# Fitting a minibinder to a Flavobacterium phage tail assembly chaperone-like protein

The target sequence: MYKGSYSEDGTYTGFYVEGIHENIPQPNIELTEDEWHQALSKNYKVVNGKHTYSSFIQNQEEILSNLRITRNLLLAESDWTQLEDSPLSEDKKDEWKNYREELRDLTNLDNLTNIIWPLKPL

The starting binder, 64 residues long: SELEREFIRLARRADGRIGRFFMRRMRRIIDLYADEDDEEDDEEMLFALRMLENSLLAAILEQQ

The two are predicted to dock like this:
């Protein structure tokens, strides 16, 4: 029987097996073998007495990485609008410049869960 | 790695059944990360091995 002890914020603090460890700290939860191995990583916590995938920091890093990839593609697609010999009017060139600035600013947001992508100029 | 060697040394101090149990678990962790070249996976492996080592140490202390 696999067990994991945890702190008040749900962070696992120790890993135990009945039949090997006699003294298992409280509070603890029962885990399957696979859950016990998962819990050795930073990606899981105890939430409402349950072994829960809770990789907030890793999730934010994945979100940021994907955001950067998409942003860089959109910037690359619009590089031509900023060339000195681009056929765009100055007004249209400024619209694309603002679009590109908004793209760059997306990675500076404090909350990455509800990103609104700027619309390309017409 | 140094953590693997330390882990093996500690497992040998445990009762034979307990030592074998923890050695199998260490191998499972290492195998999980063995095909990855990413340095972030190395850090996750070392974290998992350290947490496993803490569990092993607790078992050794209870055998006394």
């Amino acid at each position: 029987m696999y067990k994991g002890s945890y702190s008040e914020d749900g962070t696992y603090t120790g890993f135990y097996v009945e039949g090997i460890h006699e003294n298992i700290p409280q509070p603890n939860i029962e885990l399957t073998e696979d859950e016990w191995h998962q819990a050795l990583s930073k990606n899981y916590k105890v939430v409402n007495g349950k072994h829960t995938y809770s990789s907030f920091i890793q999730n934010q890093e994945e979100i940021l990485s994907n955001l950067r990839i998409t942003r860089n593609l959109l910037l690359a697609e619009s590089d031509w609008t900023q060339l000195e010999d681009s056929p765009l009017s100055e007004d249209k060139k400024d619209e694309w410049k603002n679009y590109r600035e908004e793209l760059r600013d997306l990675t500076n947001l404090d909350n990455l869960t509800n990103i609104i992508w700027p619309l390309k100029p017409l | 790695s140094e953590l693997e060697r330390e882990f093996i040394r500690l497992a040998r101090r445990a009762d034979g059944r307990i030592g074998r149990f923890f050695m199998r678990r260490m191998r499972r962790i290492i195998d999980l990360y063995a095909d990855e070249d990413d340095e972030e996976d190395d850090e996750e492996m070392l974290f998992a091995l350290r947490m496993l080592e803490n569990s092993l140490l607790a078992a050794i202390l209870e055998q006394q």

The target was a phage tail assembly chaperone-like domain-containing protein from Flavobacterium. In the starting model, the binder's second and third helices lay across a site formed by the target's strand residues Tyr2, Phe15 and Val17, a loop from Gly19 to Asn23, and a largely helical stretch from Glu33 to Lys42. All structures and binding effects here were computed, and only experiments could confirm them.

Each variant was built on the best design so far, called the reference, and compared with it. Substitutions always refer to the binder.

## The third helix

The first variant was F47D+S55A. The binder's Phe47 had rested on target Leu40, Ser41 and Lys42, while its Ser55 hydrogen-bonded to the Phe15 backbone and to His21. After these substitutions, predicted affinity was far lower, and no reliable pose emerged. Losing an aromatic surface and a hydrogen-bonding hydroxyl together may have been too much.

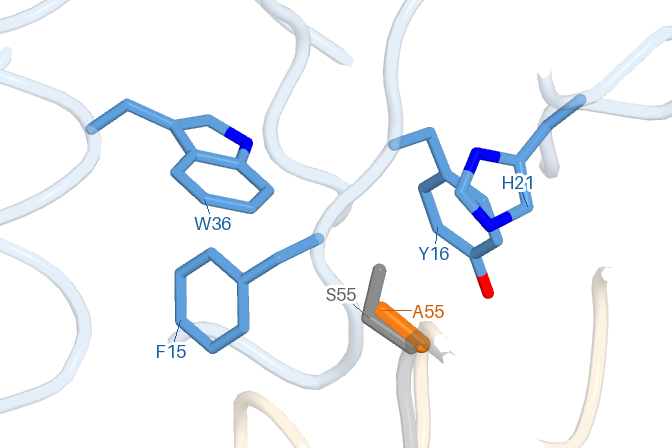
S55A on the reference pose near target Phe15, His21 and Trp36, with the old side chain gray, the new one orange and target residues blue. Here and below, any dashes link polar atoms that lie close in one sampled model; the discussion ignores those that don't recur across predictions.

M51E+L52D replaced the binder's Met51, which touched target Phe15, and Leu52, which touched Trp36. The pair seemed to diminish computed affinity severely, leaving the binding mode uncertain. Carboxylates give up favorable hydration when pressed against aromatic rings, which probably made them poor substitutes here.

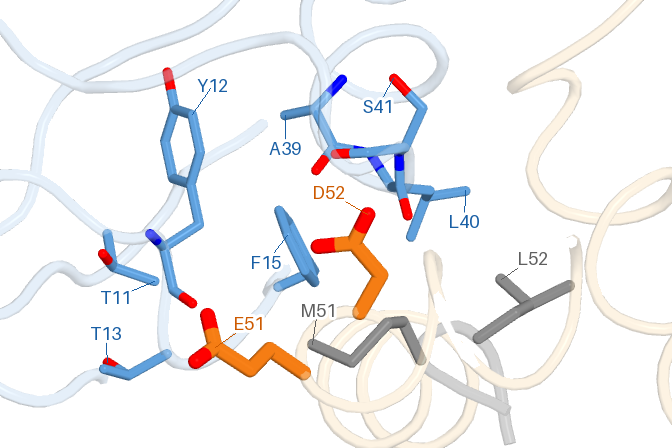
M51E+L52D on the reference pose, with target Tyr12, Phe15 and Leu40.

F47I+E62K changed Phe47 again, along with the binder's Glu62, which lay against target His21 and Glu22 and hydrogen-bonded to the backbone of Glu22 and Asn23. This sequence was predicted to bind much more loosely and could not be placed with confidence. Lysine cannot accept hydrogen bonds as a carboxylate does, and isoleucine is shorter than phenylalanine; either could have mattered.

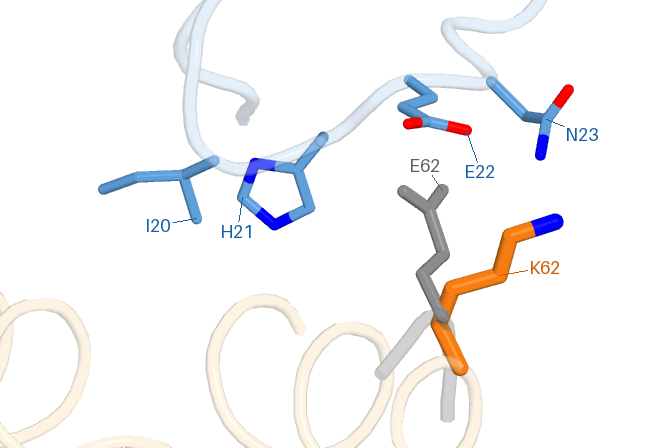
E62K on the reference pose beside the target loop from Ile20 to Asn23.

## Around the target's His37 and Leu40

E4R+R25K+F47Y+A58N touched all three binder helices. Arg25 had hydrogen-bonded to target Tyr2 and His37 and formed a salt bridge with Glu33, and Phe47 sat on the Leu40 to Lys42 patch. Ala58 only grazed target Tyr16 and His21, and Glu4 had no lasting partner. If tested, this variant would be expected to come out ahead, and it became the reference.

The binder's Lys25 kept the Tyr2 hydrogen bond and the salt bridge, and packed against Tyr2, Trp36 and His37. Tyr47 preserved the ring's contacts, positions 4 and 58 stayed peripheral, and Ser55 lost one hydrogen bond to His21. The added packing may have helped, but no single substitution could be credited.

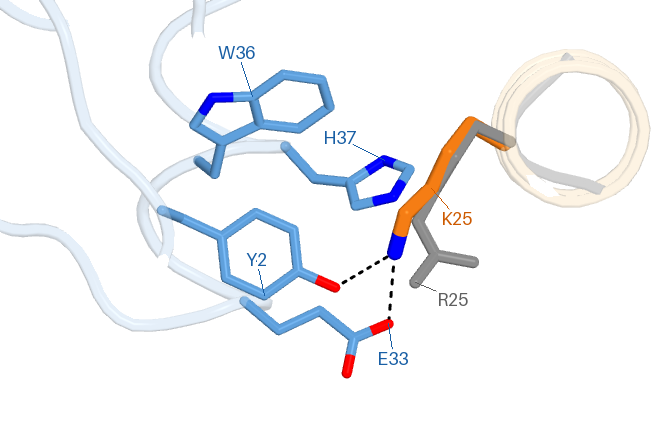
R25K among target Tyr2, Glu33, Trp36 and His37.

K25A+I30V+Y47F removed that well-connected lysine, restored phenylalanine on the Leu40 to Lys42 patch, and trimmed Ile30, which had no regular target contact. The modelled interaction was essentially unaffected, so the reference stayed. Ala25 hardly reached target His37 and Phe47 lost Leu40, but the binder's Phe21 picked up Trp36, Leu52 picked up Leu40, and Arg28 traded its Glu33 salt bridge for a hydrogen bond to His37. Neighbors apparently could compensate for the lysine.

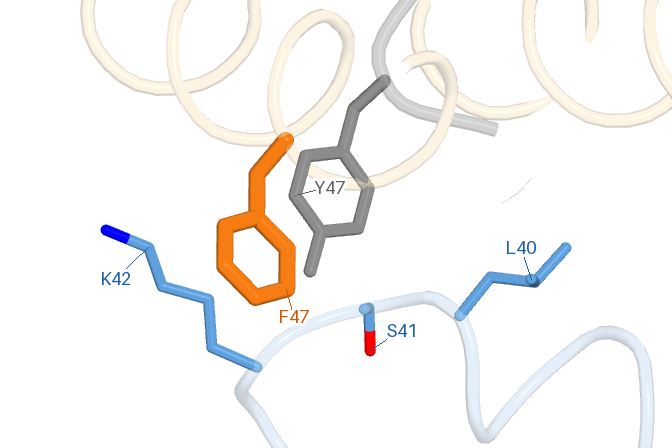
Y47F beside target Leu40, Ser41 and Lys42.

Next came D42E+M51R. The binder's Asp42 made no sustained contact, and Met51 touched only target Phe15. After these substitutions, predicted affinity was higher, and both were carried forward.

Arg51 still packed on target Phe15, added Leu40, and hydrogen-bonded to the backbone of Tyr12, Ala39, Leu40 and Ser41, while Tyr47 let go of Leu40. Arginine offers a hydrocarbon stem for packing and a tip that can donate to several carbonyls. Since the binder's Glu42 remained out of contact, Arg51 was the likelier source of the gain.

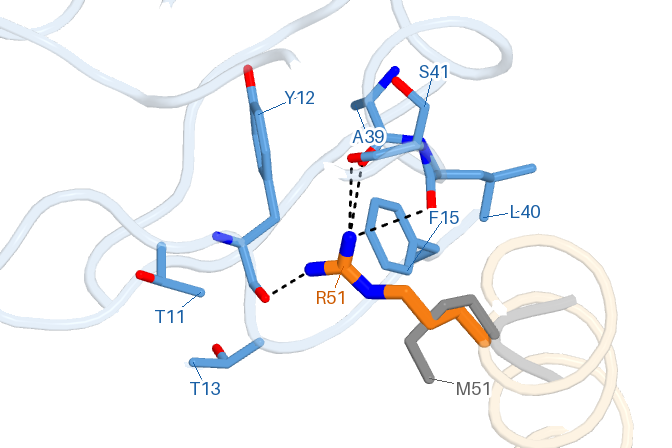
M51R with target Tyr12, Phe15, Ala39, Leu40 and Ser41.

## The hydrophobic center

F21I+A48F exchanged the binder's Phe21, which lay on target Tyr2, Val17 and Ile20, and Ala48, which faced Leu40. This seemed to diminish predicted affinity sharply, with no dependable pose. Both new residues were hydrophobic, so shape was the probable problem: isoleucine might underfill one site, and phenylalanine might crowd the other.

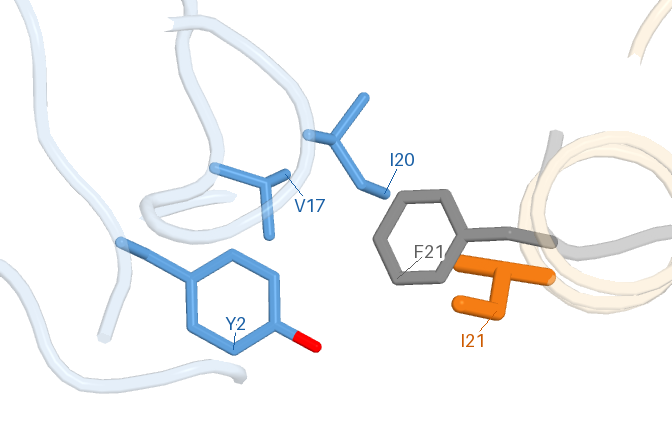
F21I on the reference pose, with target Tyr2, Val17 and Ile20.

R51W+S55A altered both Arg51, with its backbone hydrogen bonds, and Ser55, which packed on target Phe15 and bonded to its backbone. The sequence was predicted to bind more loosely. Trp51 packed on target Thr13, Phe15 and Leu40 but made none of arginine's hydrogen bonds, and Ala55 kept only a main-chain bond to His21. The binder's Tyr47 regained Leu40 while Lys25 lost Trp36. Packing evidently did not repay the missing polar contacts.

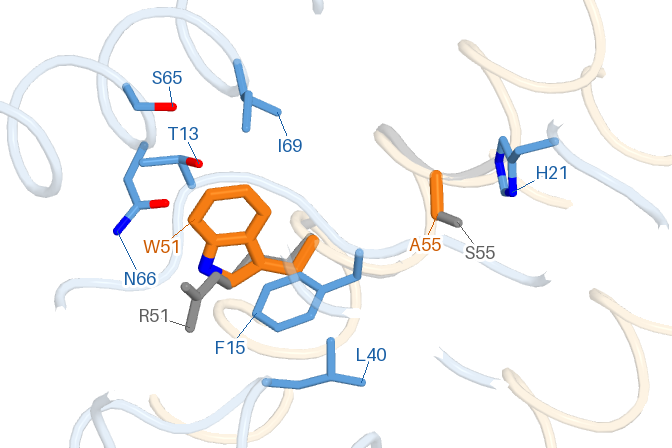
R51W+S55A with the reference laid onto the new pose, near target Thr13, Phe15, His21 and Leu40.

R51D+S55P changed the same two binder residues flanking target Phe15. In a test, it would be expected to fall far behind the reference, and its placement was unresolved. Aspartate is short and cannot donate to carbonyls, while proline tends to disrupt a helix, so both were plausible liabilities.

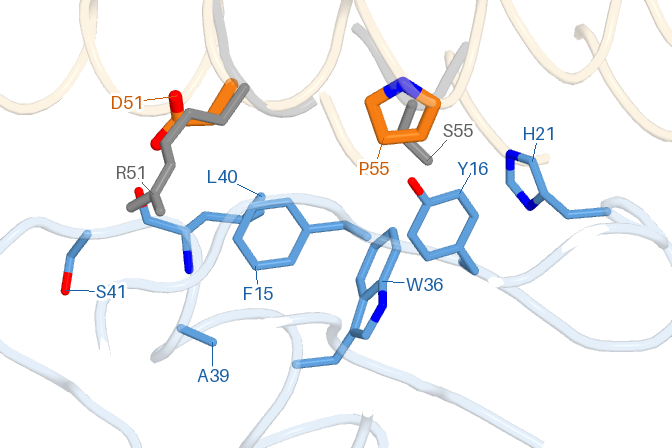
R51D+S55P on the reference pose, with target Phe15, His21, Leu40 and Ser41.

## The rim of the interface

L32K+D35G+D41S involved three binder residues without steady target contacts, in the second helix, the following loop and the third helix. The predicted interaction benefited, and this variant became the reference.

Lys32 merely brushed target Ser41, and the other two stayed clear. Elsewhere, the binder's Arg13 gained a salt bridge with target Glu77, and Tyr47 reached Phe56 and hydrogen-bonded to the target's Glu62. Direct contacts of the substituted residues did not explain the gain; a less negative binder or a more flexible loop might have contributed.

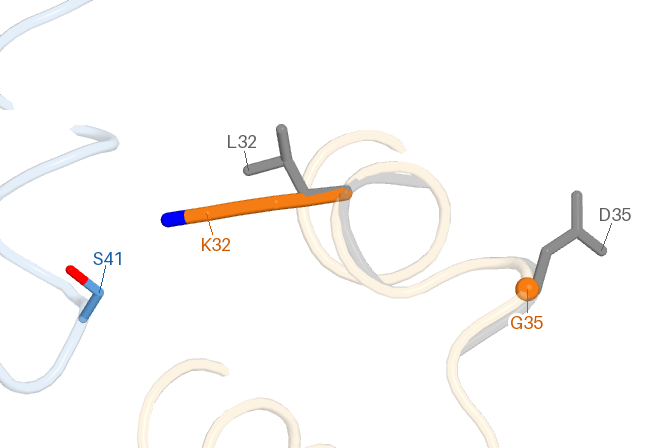
L32K+D35G with the reference laid onto the new pose, and target Ser41.

R13L+K25A+N54Q+E62D changed four polar contacts. The binder's Arg13 paired with target Glu77, Lys25 bridged Tyr2 and Glu33, Asn54 hydrogen-bonded to Asn66 and touched Ile69, and Glu62 held the Glu22 to Asn23 backbone. After these substitutions, computed affinity was about the same, and they were not kept.

Leu13 and Gln54 had no stable partners and Ala25 barely reached target His37, but Asp62 retained the loop hydrogen bonds. The binder's Phe21 again gained Trp36, while Phe22 lost Ile20 and Tyr47 lost its newest contacts. Those lost contacts thus appeared dispensable, at least in this combination.

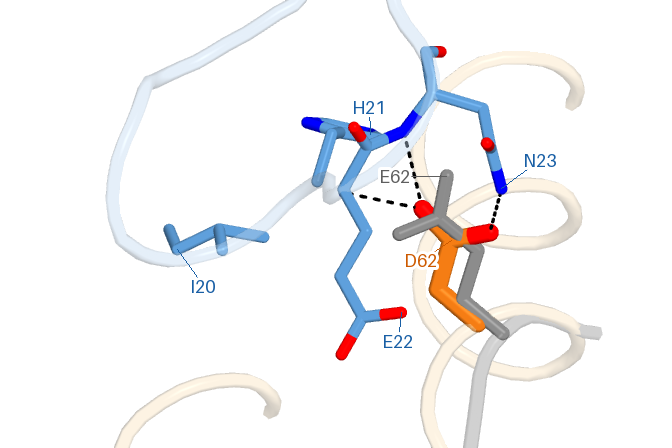
E62D with the reference laid onto the new pose, beside target His21, Glu22 and Asn23.

## The surfaces around Phe15 and Tyr2

R4E+K25R+R51M restored three starting residues. The binder's Arg4 had no steady partner, Lys25 lay among target Tyr2, Glu33, Trp36 and His37, and Arg51 by now also formed a salt bridge with the target's Glu62. The reversions seemed to diminish predicted affinity.

The pose shifted: the binder's Arg13 and Tyr47 lost their recently gained partners, and new contacts appeared with target Leu119 and Leu122. Arg25 kept the Glu33 salt bridge but lost Tyr2, and Met51 held only Phe15. Since position 25 had tolerated even alanine, losing Arg51 was the likeliest cause.

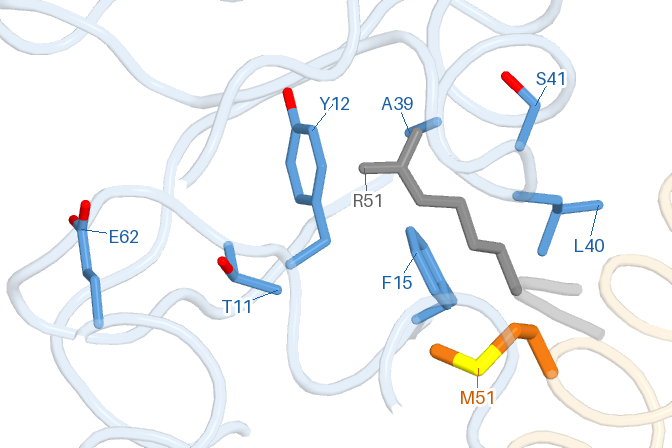
R51M with target Tyr12, Phe15, Leu40, Ser41 and Glu62.

E43P+E44K+R51E replaced the binder's Glu43, which skimmed target Lys42, Glu44, which packed against it, and the backbone-binding Arg51. This sequence was modelled as binding far more loosely, without a convincing pose. Both charge reversals would be expected to put like charges together, Lys44 by target Lys42 and Glu51 by target Glu62.

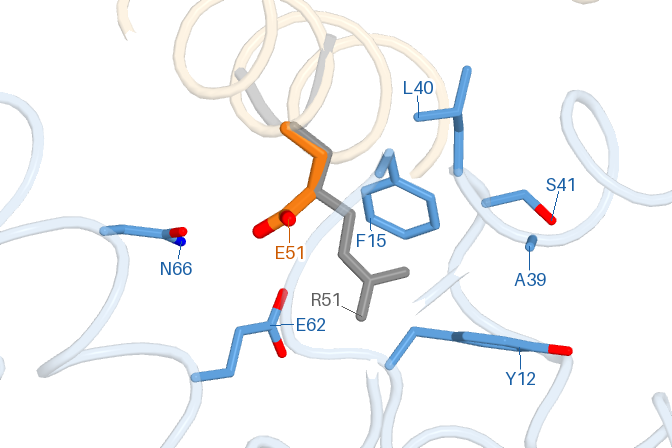
R51E on the reference pose, with target Phe15, Leu40, Ser41 and Glu62.

F21Y+L61E added a hydroxyl to the binder's ring on target Tyr2, Val17 and Ile20, and replaced Leu61, which lay on Asn72 and Leu73. If tested, it should come out far behind the reference, according to the prediction.

Tyr21 kept target Val17 and Ile20 and exchanged packing on Tyr2 for a hydrogen bond. Glu61 made no lasting contact, and the binder's Arg13 and Tyr47 lost their links to target Glu77, Phe56 and Glu62. Losing the leucine's packing may have been costly, though a poorly accommodated hydroxyl could not be excluded.

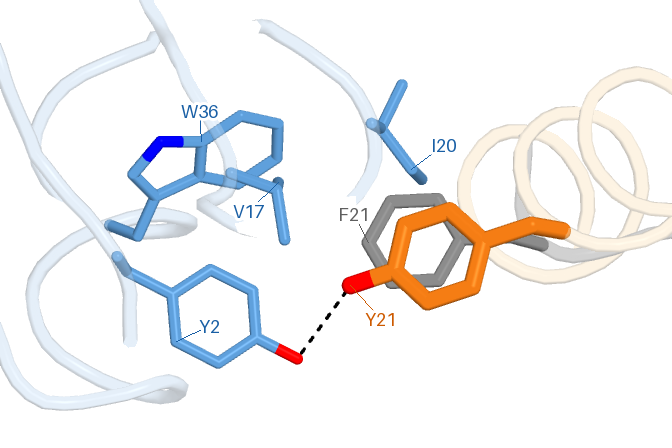
F21Y among target Tyr2, Val17, Ile20 and Trp36.

## Trp36 and the helix bearing Ile69

In Y33N+E44V+L52Y+N58T, the binder's Tyr33 had been just within reach of target Ser41, while Glu44 touched Lys42, Leu52 touched Trp36 and Asn58 touched Ile69. The predicted interaction suffered badly, and no trustworthy complex formed. Tyrosine may have been too bulky beside the tryptophan, although the other substitutions could have shared the blame.

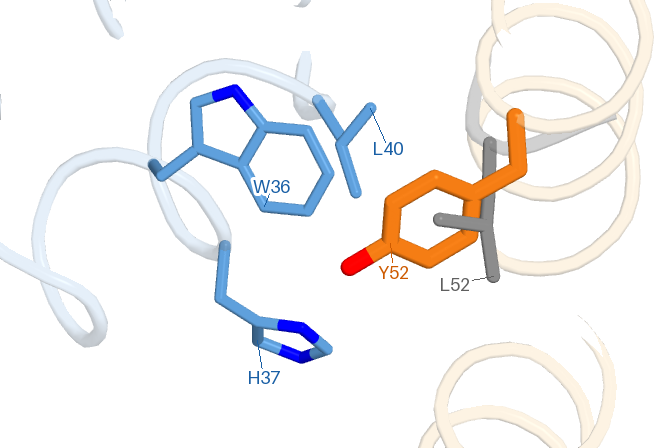
L52Y next to target Trp36, His37 and Leu40.

F21L+R51D+L52P changed three central binder residues: Phe21 on target Tyr2, Val17 and Ile20, Arg51 beside Phe15, and Leu52 on Trp36. Afterward, computed affinity was far lower and the pose was undefined. A smaller hydrophobe, a reversed charge and a mid-helix proline each offered a possible explanation.

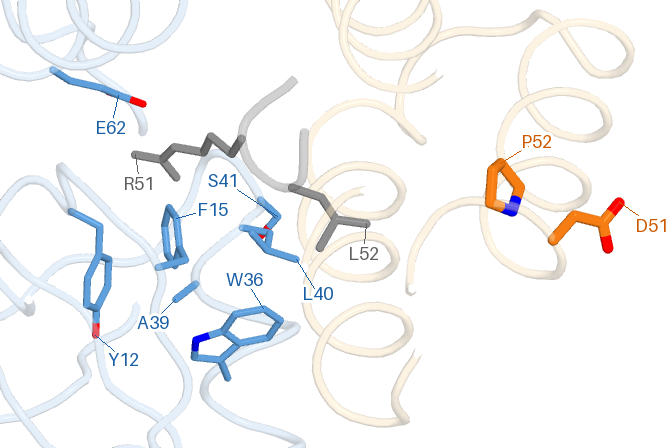
R51D+L52P on the reference pose, with target Phe15, Trp36, Leu40 and Glu62.

E44D+A48E+N54A altered the binder's Glu44 against target Lys42, Ala48 against Leu40, and Asn54 against Asn66 and Ile69. These seemed to diminish predicted affinity greatly, leaving no credible pose. Position 54 had lost its contacts before without apparent cost, so suspicion fell mainly on the larger, charged Glu48 facing a leucine.

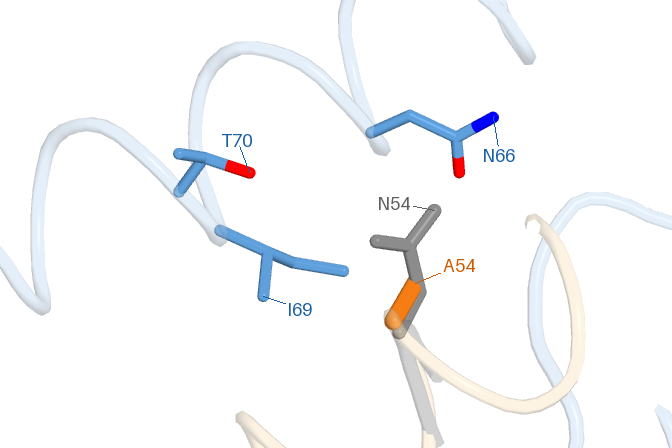
N54A on the reference pose, with target Asn66, Ile69 and Thr70.

## What this target wants

The best design carried E4R+R25K+L32K+D35G+D41S+D42E+F47Y+M51R+A58N. It was predicted to bind far better than the start, with a confidently modelled interface.

Its sequence: SELRREFIRLARRADGRIGRFFMRKMRRIIDKYAGEDDEESEEEMLYALRRLENSLLNAILEQQ

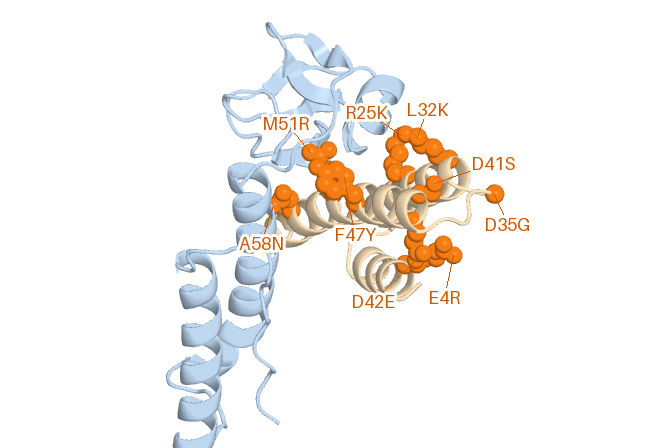
The final complex, with the target pale blue, the binder pale orange and side chains that differ from the start as orange spheres.

The predictions favored arginine at binder position 51, packing on target Phe15 and Leu40 while bonding to the nearby backbone. Around it, they favored Phe21 on target Tyr2, Val17 and Ile20, an aromatic residue at 47 by Lys42, a small Ala48 against Leu40, and Leu52 on Trp36. Farther along the binder's third helix, they favored Ser55 for the target's Phe15 backbone, Leu61 on Leu73, and a carboxylate at 62 for the Glu22 to Asn23 backbone. Binder positions 13, 25 and 54 looked more forgiving.

The models argued against acidic residues at binder positions 47, 48, 51, 52 and 61, bulky ones at 48 or 52, replacement of Phe21, lysine at 44 or 62, and proline in the third helix. Because every variant combined substitutions, these preferences remained inferences about individual positions.